Fitting an antibody to a lipoyl-binding domain

How can one binding surface satisfy exposed leucines, charges of both signs and an open stretch of backbone? This site on a lipoyl-binding domain-containing protein from Bacillota offers all three to an antibody Fv. Nonpolar side chains gain from being covered, while polar groups need new partners when water is displaced. Every structure and binding effect described here is computed, and none is measured.

Target sequence: MEKKLLMPKLRPEMEKAVLCAWLKEVGDEIKSGEPVYEIETDKVVTQVESSYDGVLKSKLYEEGDTVDVLLPVALVEEKQEAV

Starting antibody: VH: EVKLHQSGAELVNPGASVKISCKAPGYTSTIFLMEWVKQRPGHGLEWIGEIVSNDSDINYNEKFKDKATFTADTSSNTAYMQLSSLTSDDSAVYYCAKQAALYWGQGTTVTVSS VL: DIELTQSPSSMYASLGERVTITCKASQDVEKYLNWFQQKPGKSPKTLIYHASYLQDGVPSRFSGSGSGQDYSLIISSLEFEDMGIYYCLQGLSTPSTFGGGTKLELK

Numbering runs sequentially along each chain, not by an antibody scheme. Antibody residues are marked VH or VL, and unmarked residues belong to the target.

In the starting model, VH I31, VH L33 and VH V52 surround L60, while CDR-H3 covers L71 and P72. CDR-L2 rests against L70, and CDR-L3 follows the target from M1 to K4. This design is the initial running best.

Does VH A100M with VL H50E leave binding unchanged? No, predicted binding falls steeply. Before the change, VH A100 in CDR-H3 sits against P72 and VL H50 in CDR-L2 against L70. The variant cannot be placed reliably on the target, so its contacts are unknown. Methionine may overfill the alanine's space, and glutamate may be a poor neighbour for leucine, but their effects cannot be separated. Neither mutation is kept.

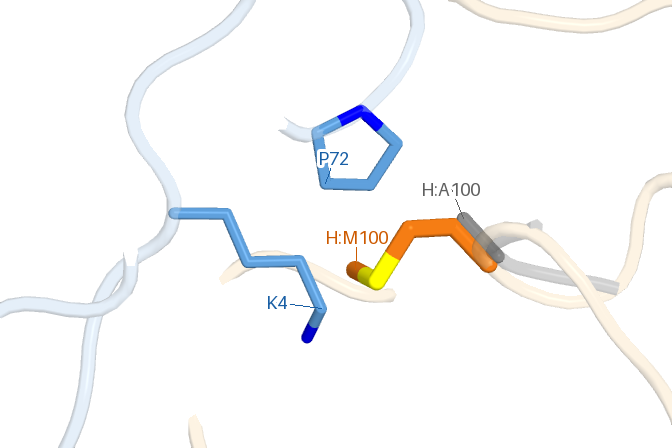
VH A100M is overlaid on the earlier pose near K4 and P72, with the old side chain gray, the new one orange and target residues blue. In every panel, a dashed line is a polar contact in that particular model; the description keeps to bonds found in a majority of the models.

If the antibody carried VH Q99R and VL G91S, would it bind more strongly? No, it is predicted to bind far more weakly. VH Q99 in CDR-H3 lies against L71, and the backbone of VL G91 in CDR-L3 hydrogen-bonds to K4. No trustworthy arrangement emerges for the variant. A long, charged arginine could disturb the packing around L71, although the serine may share the blame. Both mutations are dropped.

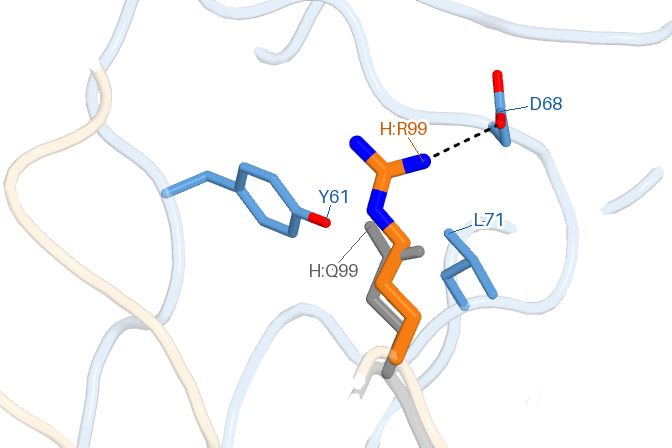
VH Q99R is shown with target residues Y61, D68 and L71.

Is binding lost with VH L33Y and VL Y53K? Yes, modelled binding declines sharply. VH L33 in CDR-H1 meets L60, while VL Y53 in CDR-L2 lies across K9 and L70. The variant's position is uncertain. Tyrosine may be too bulky beside L60, and lysine trades a flat ring for a positive charge that K9 could repel. The starting design stays.

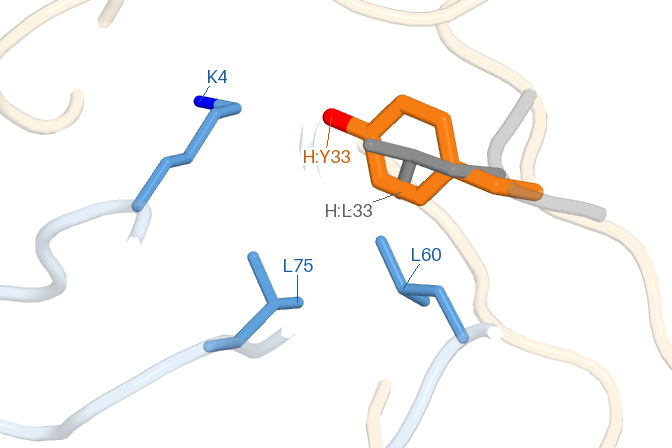
VH L33Y is overlaid on the earlier pose near K4, L60 and L75.

Would one expect the variant with VH L102V and VL G91E to bind less well than the running best? No, better binding is expected. In CDR-H3, VH V102 touches L71 as the leucine did. VL E91 keeps the backbone hydrogen bond to K4 and adds a salt bridge with it, which glycine cannot supply. VH A100 also comes to rest on K4. The new charge pair is a plausible source of the gain, though this variant does not isolate it. Both mutations enter the running best.

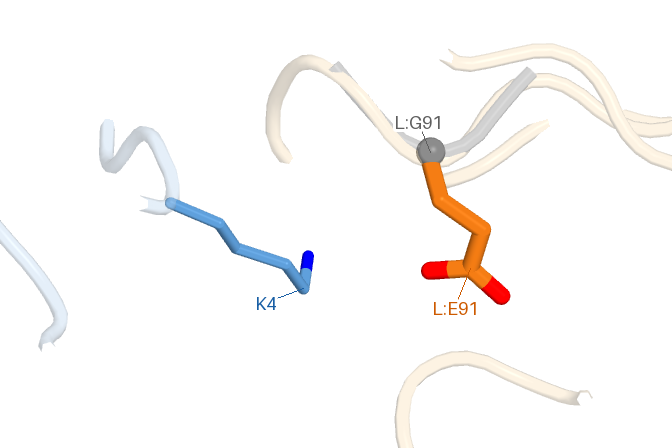
VL G91E is shown with target residue K4.

Does the variant with VH V52I and VL E30Q bind more or less avidly than the running best? Much less avidly, by prediction. In the running best, VH V52 in CDR-H2 presses on L60, and VL E30 in CDR-L1 forms a salt bridge with K3 and a hydrogen bond to Y52. The variant yields no dependable binding geometry. Glutamine cannot make that salt bridge, and isoleucine's extra carbon might crowd L60. Neither mutation is retained.

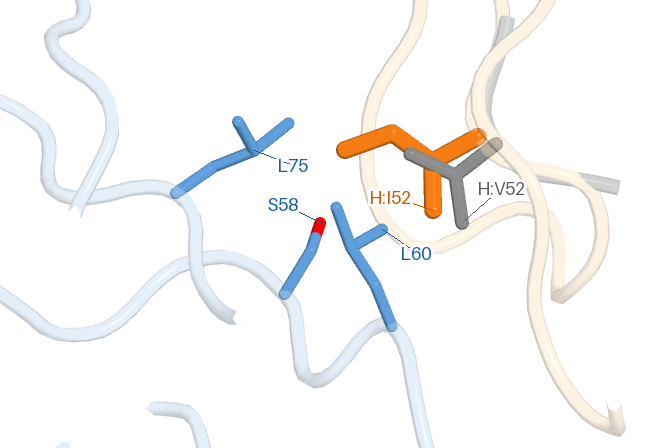
VH V52I is overlaid on the earlier pose near S58, L60 and L75.

Do VH I31V and VL L92R leave binding as it is? No, computed binding goes down. VH V31 in CDR-H1 preserves the isoleucine's contact with L60. In CDR-L3, VL R92 lies against K3 as the leucine did and also reaches Y52, but it brings a positive charge close to that lysine. Repulsion may outweigh the added packing, though the smaller valine could contribute. The running best stands.

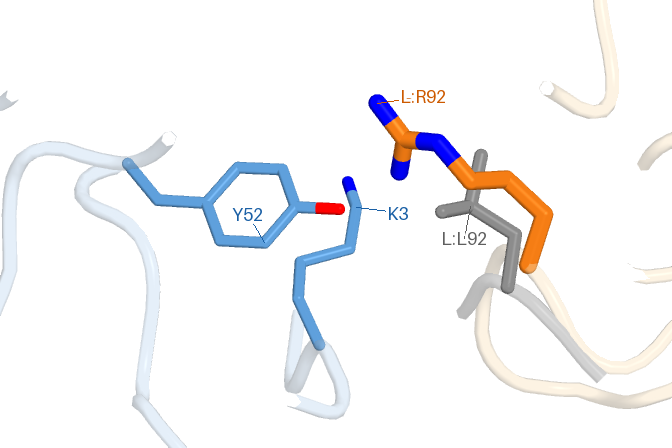
VL L92R is shown with target residues K3 and Y52.

If the antibody carried VL Y32V, would its binding get stronger? Yes, it is predicted to strengthen. The CDR-L1 tyrosine hydrogen-bonds to the backbone of K4 and leans on K4 and L6, whereas valine only grazes L6. The hydrogen bond from VH S56 to S58 and the packing of VL Y49 against L70 also disappear. These losses do not explain the gain, although a smaller side chain might let neighbouring CDR-L3 settle better. The mutation is carried forward.

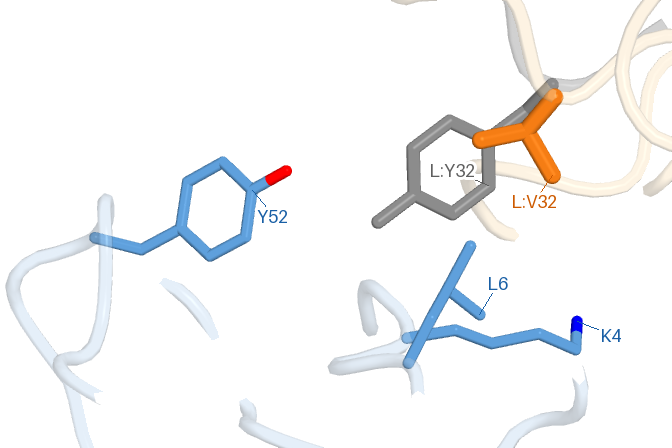
VL Y32V is shown with target residues K4, L6 and Y52.

Is binding lost with VL L92Y and VL S93P? Yes, a large decline is predicted. In the running best, VL L92 now shares a backbone-to-backbone hydrogen bond with K4, and VL S93 nestles against M1 and K3. How the variant would sit is unresolved. Proline restricts the backbone and tyrosine adds bulk, so either could pull CDR-L3 out of line with the target strand. Both are discarded.

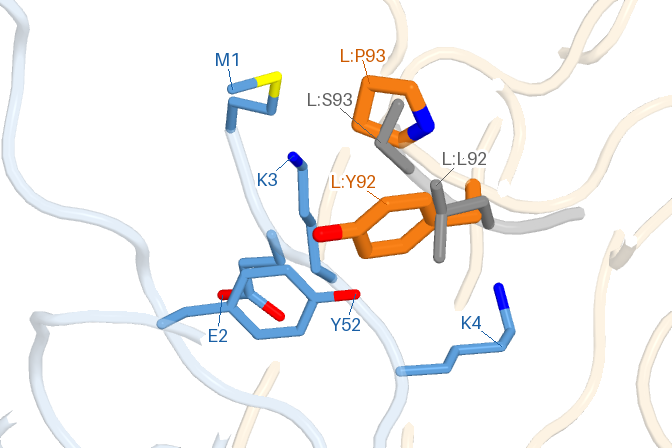
VL L92Y and VL S93P are overlaid on the earlier pose near M1, E2, K3, K4 and Y52.

Would one expect the variant with VH L33W and VL L92W to bind less well than the running best? Yes, much weaker binding is predicted. The VH leucine contacts L60 and the VL leucine pairs with the backbone of K4, but the variant has no convincing placement. Both positions may lack room for a large ring, which would also fit the earlier tyrosines, though none of these rings is tested alone. The leucines remain.

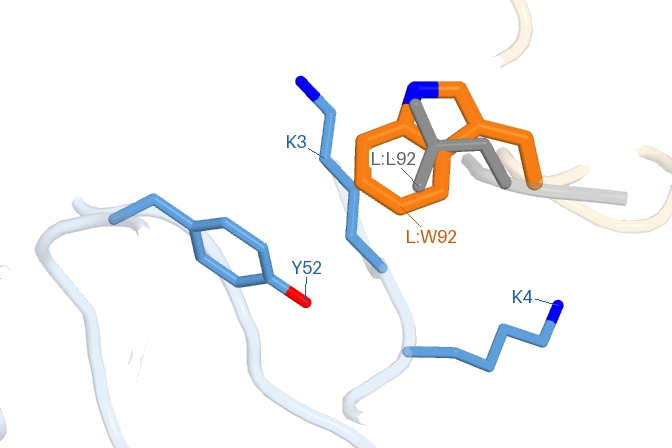
VL L92W is shown with target residues K3, K4 and Y52.

Does the variant with VL L92I and VL T94N bind more or less avidly? Far less avidly, in the model. VL I92 touches K3 but loses the backbone pairing with K4. VL T94 bonds to the backbone of E2, partly through its own backbone, whereas VL N94 hydrogen-bonds to E2 without that pairing. VH A100 also leaves K4. Contacts return between VH S56 and S58, VH Q99 and L71, and VL E30 and K3, yet they do not compensate, which suggests that the backbone pairing matters more. Neither mutation is kept.

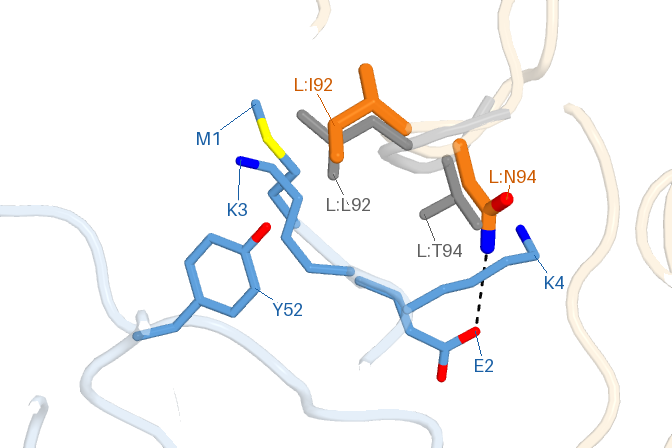
VL L92I and VL T94N are shown with M1, E2, K3, K4 and Y52.

Does VL L92A leave binding unchanged? No, predicted binding drops. Alanine merely brushes E2, K3 and K4, and the backbone hydrogen bond with K4 is gone. VL E30 regains its salt bridge with K3 and VL Y49 meets L71, without making up the difference. Since alanine has the same backbone atoms, the leucine side chain probably helps hold them in place. Leucine is retained.

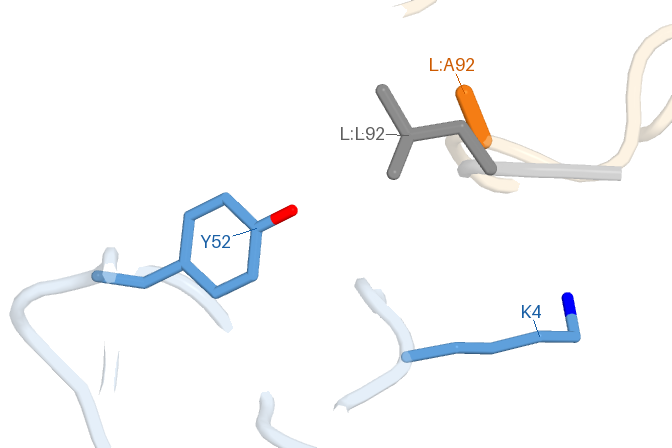
VL L92A is shown with target residues K4 and Y52.

If the antibody carried the reversion VL E91G, would binding strengthen? No, it is computed to weaken instead. Glycine keeps the backbone hydrogen bond to K4 but gives up the salt bridge. VH A100 loses its contact with K4, while VH Q99 regains L71. This single mutation shows that the glutamate itself helps in the model, most likely by pairing with the lysine. VL E91 stays.

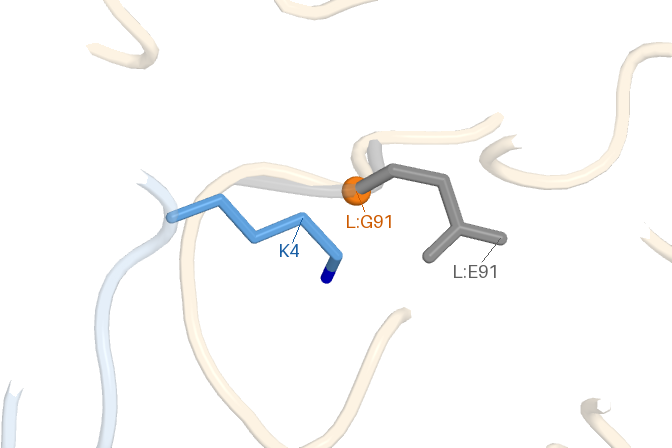
VL E91G is shown with target residue K4.

Is binding lost with VL E30R and VL Y53K? Yes, predicted binding declines greatly. VL E30 hydrogen-bonds to Y52 and rests against it, whereas arginine only skims S51 and Y52. VL Y53 covers K9 and L70, whereas lysine hardly reaches V69 and L70. VH S56 recovers its bond to S58. The lost contacts probably cost more, and added positive charge may be unwelcome near K3 and K9. Both mutations are set aside.

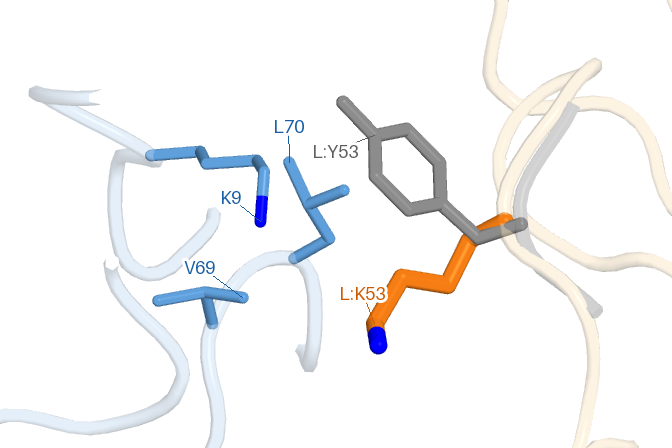
VL Y53K is shown with target residues K9, V69 and L70.

Would one expect the variant with VL L92H and VL S96V to bind less well? Yes, far weaker binding is expected. Histidine lies against K3 without the leucine's backbone bond to K4. Further along CDR-L3, VL S96 has a faint contact with K4, and valine makes no lasting contact. VL E91 also loses its backbone bond to K4, suggesting that one or both mutations shift the loop. The running best is unchanged.

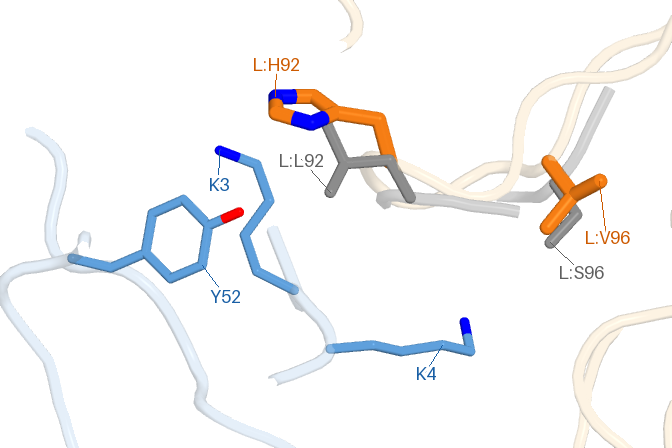
VL L92H and VL S96V are shown with K3, K4 and Y52.

Does the variant with VH S29K and VL Y49S bind more or less avidly than the running best? More avidly, by prediction. VH S29 in CDR-H1 touches Y61. Lysine keeps that contact, extends to D65 and hydrogen-bonds to the backbone of T66. In the framework, VL Y49 only grazes V69 and L70, and serine has no steady contact. Elsewhere, VH T30 meets E62, VH Q99 meets L71 and VL Y53 meets V69, while VH A100 leaves K4. A long, positive side chain plausibly suits this acidic stretch, but removing the tyrosine may help too. Both mutations are kept.

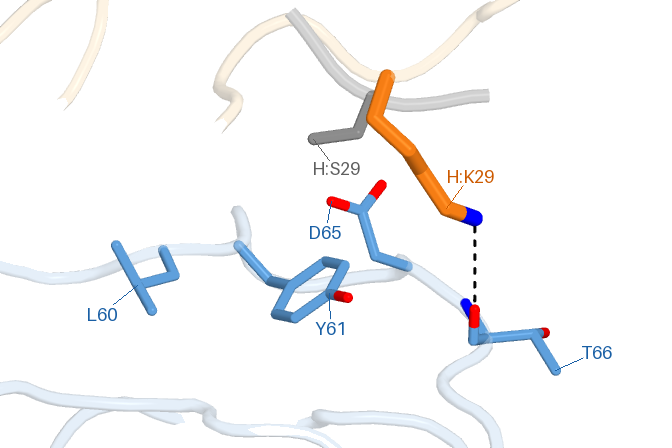
VH S29K is shown with target residues L60, Y61, D65 and T66.

The best design overall carries VH S29K, VH L102V, VL Y32V, VL Y49S and VL G91E. Its interface is modelled with confidence, and it is predicted to bind far better than the starting antibody.

Final antibody: VH: EVKLHQSGAELVNPGASVKISCKAPGYTKTIFLMEWVKQRPGHGLEWIGEIVSNDSDINYNEKFKDKATFTADTSSNTAYMQLSSLTSDDSAVYYCAKQAAVYWGQGTTVTVSS VL: DIELTQSPSSMYASLGERVTITCKASQDVEKVLNWFQQKPGKSPKTLISHASYLQDGVPSRFSGSGSGQDYSLIISSLEFEDMGIYYCLQELSTPSTFGGGTKLELK

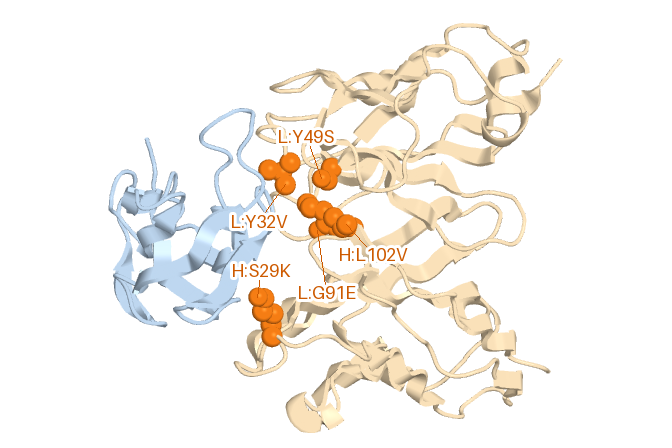
The final complex is shown with the target pale blue, the antibody pale orange and the side chains that differ from the start as orange spheres.

What, then, does this target want from a binder? The predictions favor a CDR-L3 that pairs with the backbone of E2 and K4, with leucine at VL 92, threonine at VL 94 and a glutamate at VL 91 to meet the charge of K4. They favor keeping aliphatic side chains at VH 31, VH 33 and VH 52 around L60, glutamine and alanine at VH 99 and VH 100 against L71 and P72, rings at VL 50 and VL 53 over L70, and glutamate at VL 30 beside Y52. Valine is preferred to tyrosine at VL 32, and lysine at VH 29 does well alongside serine at VL 49.

The predictions disfavor replacing VL L92, putting large rings at VH 33, and adding positive charge near K3 or K9. Only the preferences at VL 32, VL 91 and VL 92 rest on single mutations, so the others are less certain.